The target is AhpF from Bacillota, possibly just one domain of it: MIQVTIPGKGTMTLKVLVLDYNGTLALDGKMFESVKDNLLQLSSFVEIHILTADTYGTVARQCKGLPVEVKVLESLDHTTEKADYLLQFNNQEIIAIGNGANDQLMLERAHLGIAVIGLEGASIQTLLSADLVVNRIEDAFGLLIVTQRLKATLRR

The starting binder is a 123-residue nanobody: EVQLVESGGGVVQPGGSLRLSCAASGFIISNHAQYWYRQAAGIERELIASINTAGNTYYVDSVKGRFTISRDNSENTMYLQMNSLRAEDTGLYYCASLVFDDDDGYYTYEFYWGQGTLVTVSS

Co-folded model of the target and the binder:
Amino acid sequence: MIQVTIPGKGTMTLKVLVLDYNGTLALDGKMFESVKDNLLQLSSFVEIHILTADTYGTVARQCKGLPVEVKVLESLDHTTEKADYLLQFNNQEIIAIGNGANDQLMLERAHLGIAVIGLEGASIQTLLSADLVVNRIEDAFGLLIVTQRLKATLRR
Amino acid sequence: EVQLVESGGGVVQPGGSLRLSCAASGFIISNHAQYWYRQAAGIERELIASINTAGNTYYVDSVKGRFTISRDNSENTMYLQMNSLRAEDTGLYYCASLVFDDDDGYYTYEFYWGQGTLVTVSS
């Protein structure tokens, strides 16, 4: 688990990390190498789930060797499907990270929602639904690995 | 110094069972993540099982339901129970650990490997 006490907001105990794939972890279907290292590190503390339409047919290969669960989205309404995926977990324990318009509801529903601008850009609606915005995915992982950054950003 | 030593490999018939052990020294296994990798001849090592600091386990589909990762914190030892073994399970089995050093919310880490133990599944 990841546990952090934030002055003015209380203690967060985070156990589940839910991630969008394209535009968040990957560009054009290819996961960044730095992301693979970060996912391996974070998997030591949290259960990791990757949600994807698998548009490029590459996600299984890109996640090979990583202790992560991959969910290939099945419905035509990915926005609702991503958010409904969170219902199997305790909402207070969920971190969600995404960039696209169809991540909006997922980030809003998670206890900690992080929007990533990245190389693809990010939906304005998704930025407004998040608790935090970062420029790069590595910076989002940095908040979770170096929890003093998370504390500094969210404290009142 | 961090060390990982595997044991328990051997020759077994299809359908048989083996229990691999990985004794750790130089760190406390319950504070870190633990892994089993498998390497068949001419292929890269593949992750097959892991257990994190919270006790969450992961298994690759080819071993789900047949293999169980566990640890005994009193013996500082990790295990892989392998049941219903198949010929494709033949290979070198490596234990590994991701050892963290937490300095006031700043994590550094090193990935440590054992030397491997050979498992051969044949008639």
């Amino acid at each position: 688990m990841i546990q952090v006490t934030i002055p003015g907001k209380g203690t967060m105990t985070l156990k589940v990390l839910v991630l969008d794939y394209n535009g968040t972890l990957a560009l054009d279907g290819k996961m960044f190498e730095s992301v693979k290292d970060n996912l391996l590190q974070l998997s030591s503390f949290v259960e990791i789930h990757i949600l994807t339409a698998d548009t490029y047919g590459t996600v299984a290969r890109q996640c090979k060797g990583l202790p992560v669960e991959v969910k290939v989205l099945e419905s035509l309404d990915h926005t609702t499907e991503k958010a409904d995926y969170l219902l199997q977990f305790n909402n207070q324990e969920i971190i969600a990270i995404g960039n696209g318009a169809n991540d909006q509801l997922m980030l809003e529903r998670a206890h900690l929602g992080i929007a990533v601008i990245g190389l693809e850009g990010a939906s304005i609606q998704t930025l407004l639904s998040a608790d935090l915005v970062v420029n790069r995915i590595e910076d989002a992982f940095g908040l979770l690995i170096v929890t003093q950054r998370l504390k500094a950003t969210l404290r009142r | 110094e961090v060390q990982l030593v595997e044991s328990g490999g051997g020759v077994v018939q299809p359908g048989g069972s083996l229990r691999l052990s990985c004794a750790a020294s130089g760190f406390i296994i319950s504070n870190h993540a633990q892994y089993w990798y498998r390497q068949a001849a001419g292929i890269e090592r593949e992750l097959i099982a892991s257990i994190n600091t919270a006790g969450n386990t992961y298994y690759v589909d080819s071993v789900k339901g047949r293999f169980t990762i566990s640890r005994d914190n009193s013996e500082n030892t990790m295990y892989l129970q392998m049941n219903s073994l198949r010929a494709e399970d033949t290979g070198l089995y490596y234990c590994a650990s991701l050892v963290f050093d937490d300095d006031d919310g700043y994590y550094t880490y090193e990935f440590y490997w054992g030397q491997g133990t050979l498992v051969t599944v044949s008639s």

Numbering runs sequentially along each chain, not by an antibody scheme. The site centers on a target helix carrying L40, Q41, S43, S44 and F45, flanked by the G65 to E69 stretch and a patch around I145 and V146. All structures and outcomes here are predicted, not measured. Each step modifies the incumbent, the best design so far. Swapped residues are always the binder's, and the residues they touch are the target's.

Step 1 is T53->I + N56->R + Y58->F, all in CDR2. T53 hydrogen-bonds to the target's S44 backbone, N56 grazes V46 and E47, and Y58 lies against L66, P67 and V68. This form is predicted to perform worse than the starting design, which stays. No reliable pose emerges, though losing the threonine hydroxyl is one plausible cost.

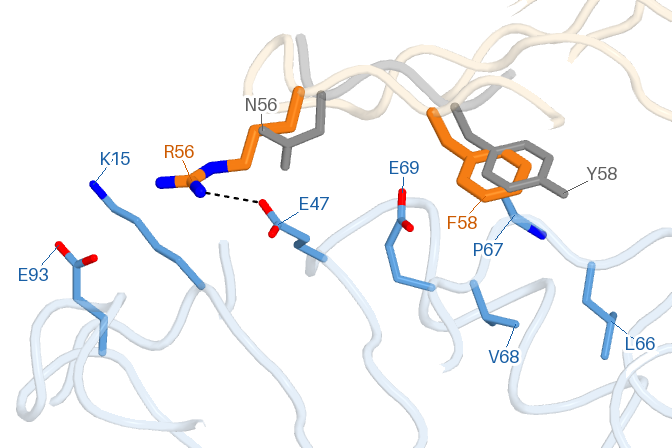
Y58->F and N56->R near target E47 and P67, with old side chains gray, new ones orange and target residues blue. Throughout, dashed lines are the polar contacts of just the one model drawn; the text follows the consensus of the predictions, so the two can differ.

Step 2 is L98->Y + F100->M + D104->P in CDR3. L98 skims the target helix, F100 rests on S44 and F45, and D104 brushes Q148. In the prediction, the trio hinders binding. The complex is too uncertain to show which swap is responsible.

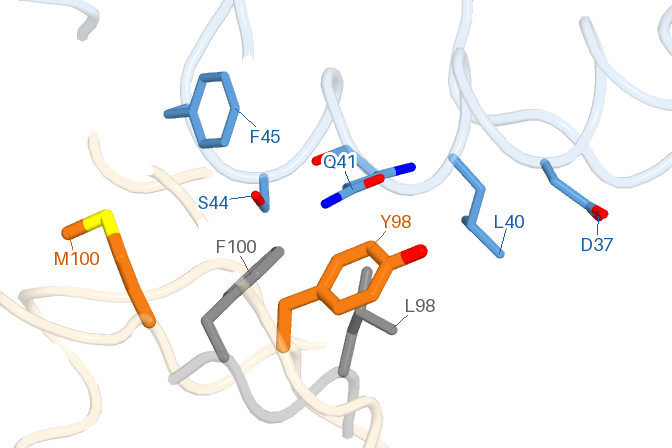
L98->Y and F100->M beside target L40, Q41, S44 and F45.

Step 3 is G105->D + Y107->L + Y109->S. G105 lightly touches target I145 to T147, Y107 leans on F45, and Y109 both contacts and hydrogen-bonds to Q41. The variant is expected to bind about as tightly as the incumbent and is not kept. D105 adds a backbone hydrogen bond with T147, L107 meets F45 and I145, and S109 retains the Q41 bond. Gains may offset the lost ring contact at Q41.

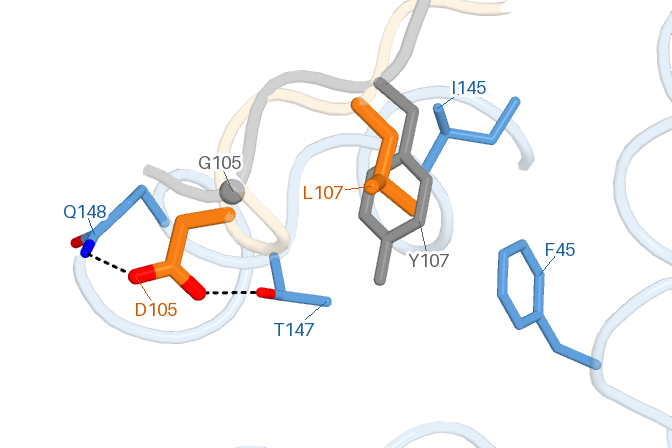
G105->D and Y107->L with target F45, I145, T147 and Q148.

Step 4 is Y58->H + L98->N + D104->K. Y58 covers target L66 to V68, while L98 and D104 make only glancing contact. Afterward, predicted affinity is about the same, so the incumbent stays. H58 hydrogen-bonds to E69 and N98 to S44, while K104 has no stable partner. Target S43 gains a bond from binder Y35 but loses one from binder N52, suggesting an even trade.

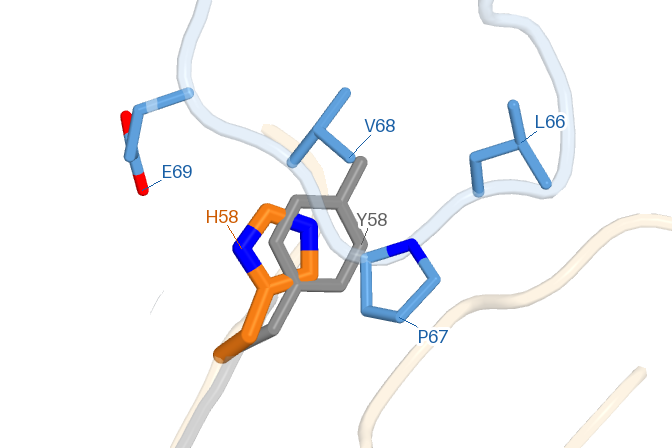
Y58->H beside target L66 through E69.

Step 5 is Y109->F, removing the hydroxyl from a CDR3 ring that sits against target Q41 and hydrogen-bonds to it. On predicted binding, the advantage goes to the variant by a wide margin, making it the incumbent. F109 contacts both Q41 and F45. Binder L98 also settles onto target L40, and binder Y107 gains a backbone bond with target I145. A plain nonpolar ring probably fits better beside F45 and helps seat the whole loop.

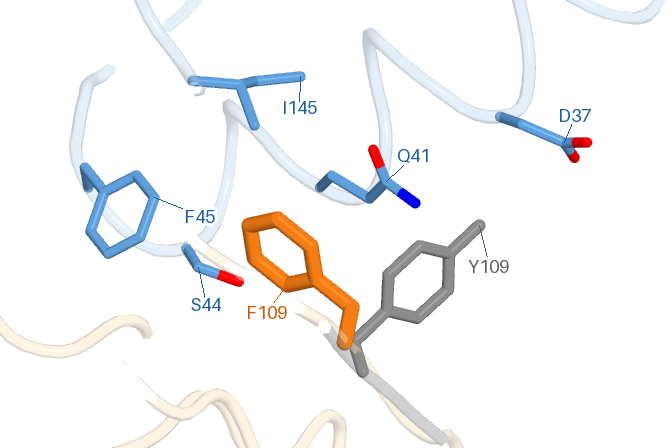
Y109->F with target Q41, F45 and I145.

Step 6 is Q34->N + Y58->F + Y107->I. Q34 in CDR1 has no stable target contact, Y58 covers L66 to V68, and Y107 engages F45 and I145. This form is predicted to perform better than the incumbent, and all three swaps carry forward. N34 remains off the interface, F58 keeps P67 and V68, and I107 only grazes F45 and I145. These contacts don't explain the gain.

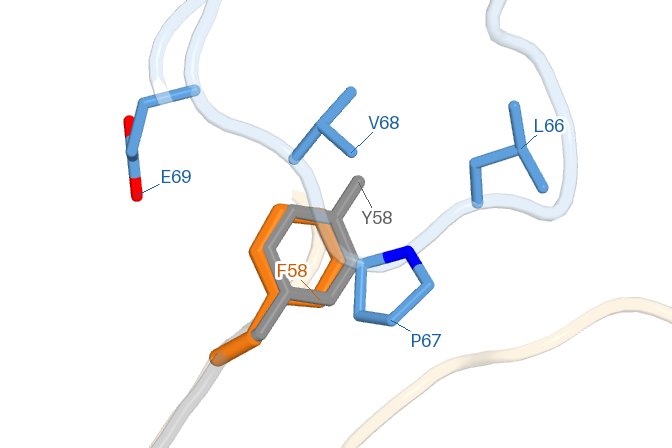
Y58->F against target L66, P67 and V68.

Step 7 is A54->V + F109->K + F111->H. A54 in CDR2 brushes target M1, F109 lies on Q41 and F45, and F111 in CDR3 covers L40. The combination severely hinders modelled binding. V54 makes only light contact. K109 forms a salt bridge with D37 and a hydrogen bond to Q41 but leaves F45, while H111 hardly reaches L40. The new polar bonds apparently cannot replace nonpolar coverage of the helix.

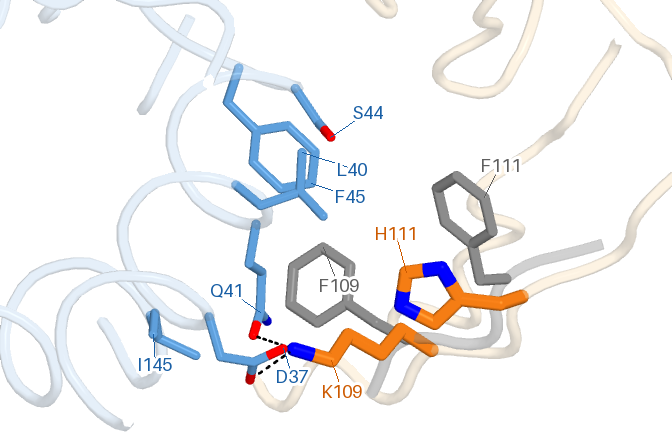
F109->K and F111->H near target D37, L40, Q41 and F45.

Step 8 is G105->P, at a CDR3 position that just reaches target V146. Taken alone, it is expected to bind about as tightly as the incumbent, so glycine stays. P105 only skims V146 and Q148, which suggests this position contributes little to the interface.

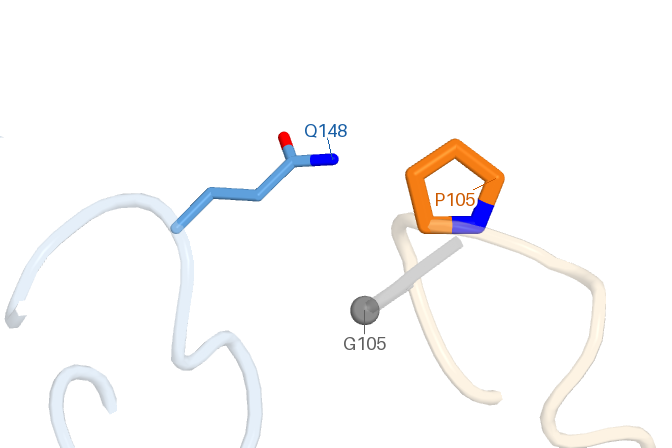
G105->P near target Q148, with the old binder overlaid on the new pose.

Step 9 is T53->Y + F58->V + I107->T. T53 bonds to the target's S44 backbone, F58 rests on P67 and V68, and I107 grazes F45 and I145. After these swaps, predicted affinity is much lower. No dependable pose is available, but crowding at binder position 53 and loss of the ring at 58 are both possible causes.

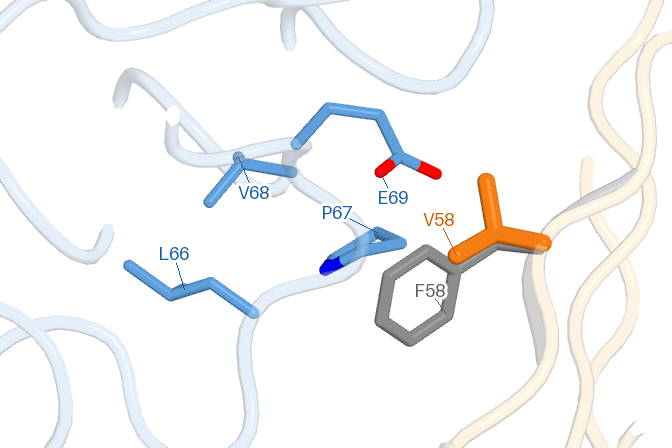
F58->V overlaid on the earlier pose, beside target P67 and V68.

Step 10 is N52->D + A54->K + N56->T in CDR2. N52 hydrogen-bonds to the target's S43 backbone and touches S44, A54 brushes M1, and N56 skims V46 and E47. In computed binding, the advantage lies heavily with the incumbent. The variant's placement is uncertain. Aspartate lacks asparagine's hydrogen-bond donor and may sit poorly against the backbone, though that swap is not isolated.

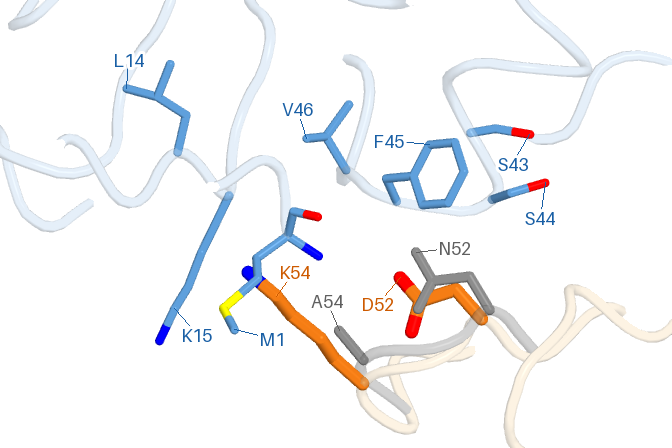
N52->D and A54->K overlaid on the earlier pose, near target M1, S43 and S44.

Step 11 is S50->K + N52->R + G105->E. S50 in CDR2 just reaches target P67, N52 engages S43 and S44, and G105 grazes V146. This form is predicted to perform far worse than the incumbent. It has no trustworthy pose, perhaps because two long, positive side chains cannot fit where CDR2 approaches the helix.

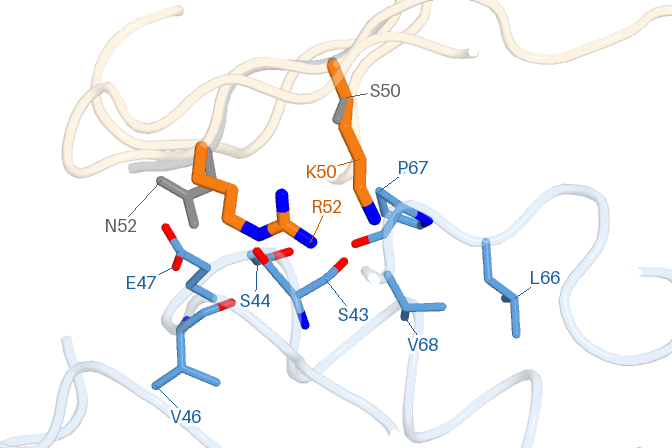
N52->R and S50->K overlaid on the earlier pose, near target S43, S44 and P67.

Step 12 is T53->V + F100->S + F109->S. T53 makes two hydrogen bonds to target S44, and both phenylalanines press on F45. Together the swaps greatly hinder predicted binding. V53 keeps the backbone-to-backbone bond but has no hydroxyl for the other, and the serines hardly reach the target. Uncovering F45 and losing that bond probably both contribute.

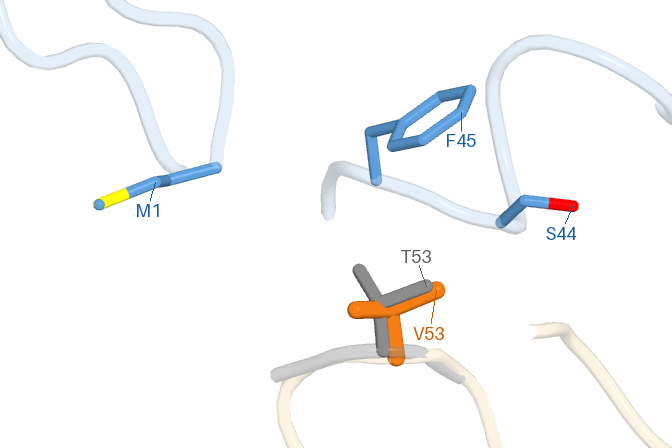
T53->V beside target M1, S44 and F45.

Step 13 is F100->P, replacing a CDR3 ring that rests on target F45. Taken alone, this variant is expected to bind far less tightly than the incumbent. P100 makes no lasting contact. Proline is probably too short to reach F45 and may also distort the loop.

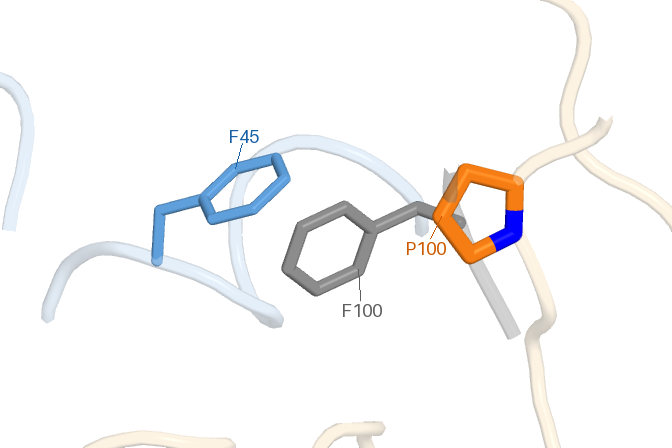
F100->P next to target F45.

Step 14 is N56->D, where the asparagine lightly touches target V46 and E47. Predicted affinity afterward is essentially the same, and N56 is retained. D56 lies against E47, bringing two negative charges together. Closer contact may balance the repulsion, or solvent may screen it.

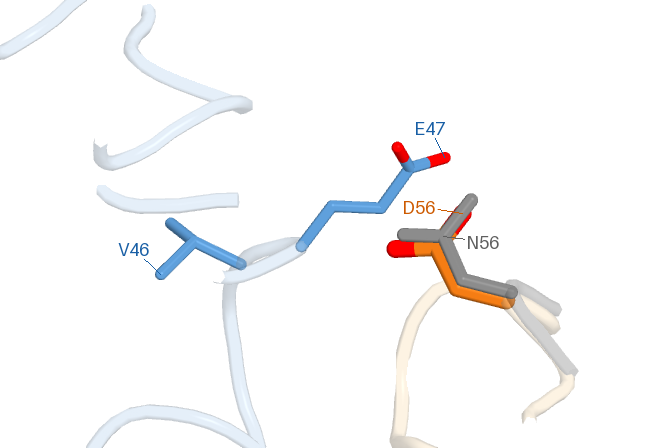
N56->D beside target V46 and E47.

Step 15 is N52->L + A54->F + Y106->Q. N52 engages target S43 and S44, A54 brushes M1, and Y106 in CDR3 leans on V146. The predicted binding comparison strongly favors the incumbent. Without a credible pose the cause is unclear, though every variant replacing binder N52 has fared similarly, always alongside other swaps.

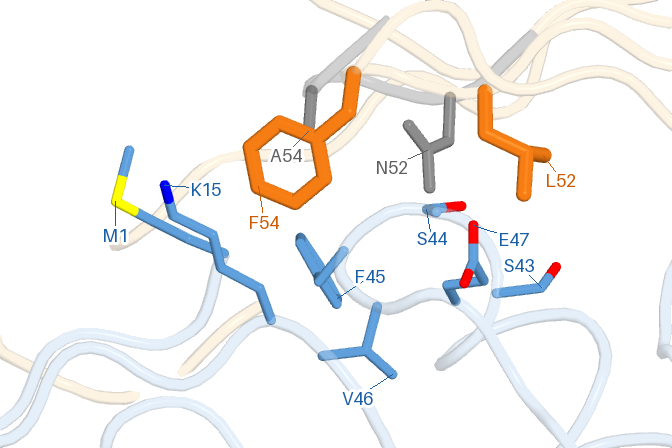
N52->L and A54->F near target M1, S43 and S44.

Step 16 is L98->V, shortening a CDR3 side chain that now sits on target L40 and Q41. Predicted binding is much lower. V98 merely grazes S44, and new contacts elsewhere do not compensate. Leucine's reach seems to matter once it is seated on the helix. That would also fit step 4, where asparagine is tolerated in place of a leucine that is hardly engaged.

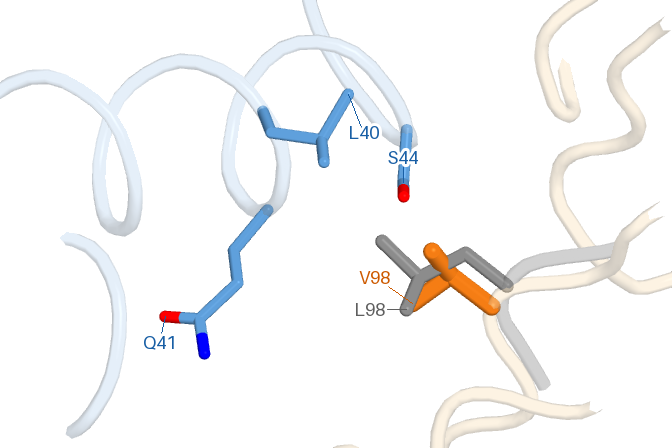
L98->V with target L40, Q41 and S44.

Step 17 is A54->D + F100->R + Y106->R. A54 brushes target M1, F100 rests on F45, and Y106 leans on V146. This form is predicted to perform better than the incumbent and replaces it. D54 contacts M1 and hydrogen-bonds to its backbone. R100 keeps F45 and adds a bond to the I145 backbone, while R106 has no stable partner. Binder I107 and F109 gain contact with target V146 and I145 respectively, although binder N52 loses its S43 bond. Arginine's long stem plausibly stands in for the ring, but no swap can take sole credit.

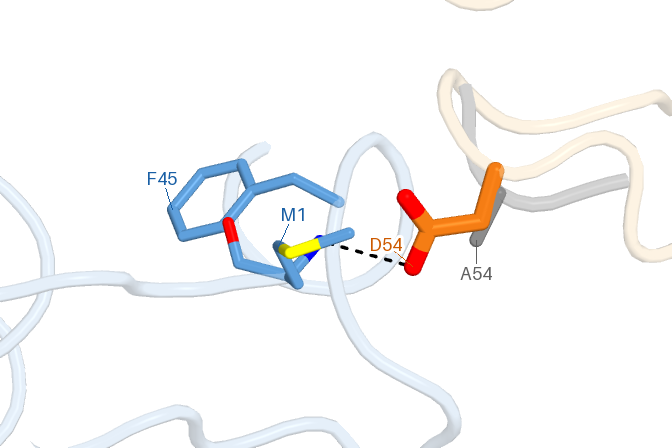
A54->D beside target M1 and F45.

Step 18 is I107->W, enlarging a CDR3 residue that now lies against target I145 and V146. Predicted binding is lower, so isoleucine stays. W107 contacts F45 instead, and binder R100 and F109 both lose their interactions with target I145. The bulky indole probably displaces its neighbors.

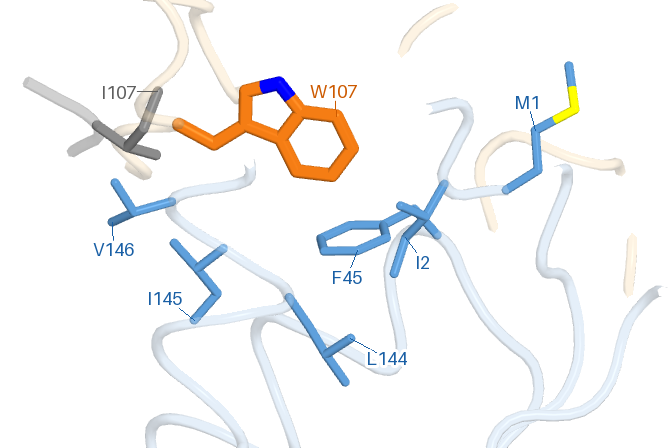
I107->W among target F45, I145 and V146.

The best design overall is the step 17 variant, predicted to bind far better than the start and modelled with a confident interface. It carries Q34->N + A54->D + Y58->F + F100->R + Y106->R + Y107->I + Y109->F.

Its sequence is: EVQLVESGGGVVQPGGSLRLSCAASGFIISNHANYWYRQAAGIERELIASINTDGNTFYVDSVKGRFTISRDNSENTMYLQMNSLRAEDTGLYYCASLVRDDDDGRITFEFYWGQGTLVTVSS

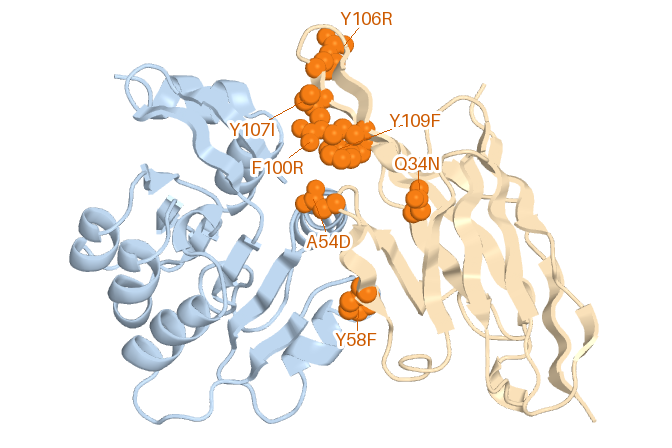
The final complex, with the target pale blue, the binder pale orange and side chains that differ from the start as orange spheres.

For this target, the predictions chiefly favor nonpolar coverage of the helix at L40, Q41 and F45. On the binder, single swaps support phenylalanine at 109, leucine at 98 and a side chain at 100 long enough to reach target F45, such as phenylalanine or arginine. Binder Y35 and F111 also cover target L40, and isoleucine at 107 suits the target's I145 and V146 patch better than tryptophan does.

In CDR2, the favored designs keep small, polar N52 and T53 against target S44, and a ring at 58 that joins framework L47 on target P67. Aspartate at 54 can add a bond to target M1. These preferences are less certain because they rest on combined swaps. Binder positions 56 and 105 tolerate some change. The predictions argue against bulky replacements at 52 and 53, valine at 98, proline at 100, and trading the F109 ring for a polar side chain, even one that offers a salt bridge.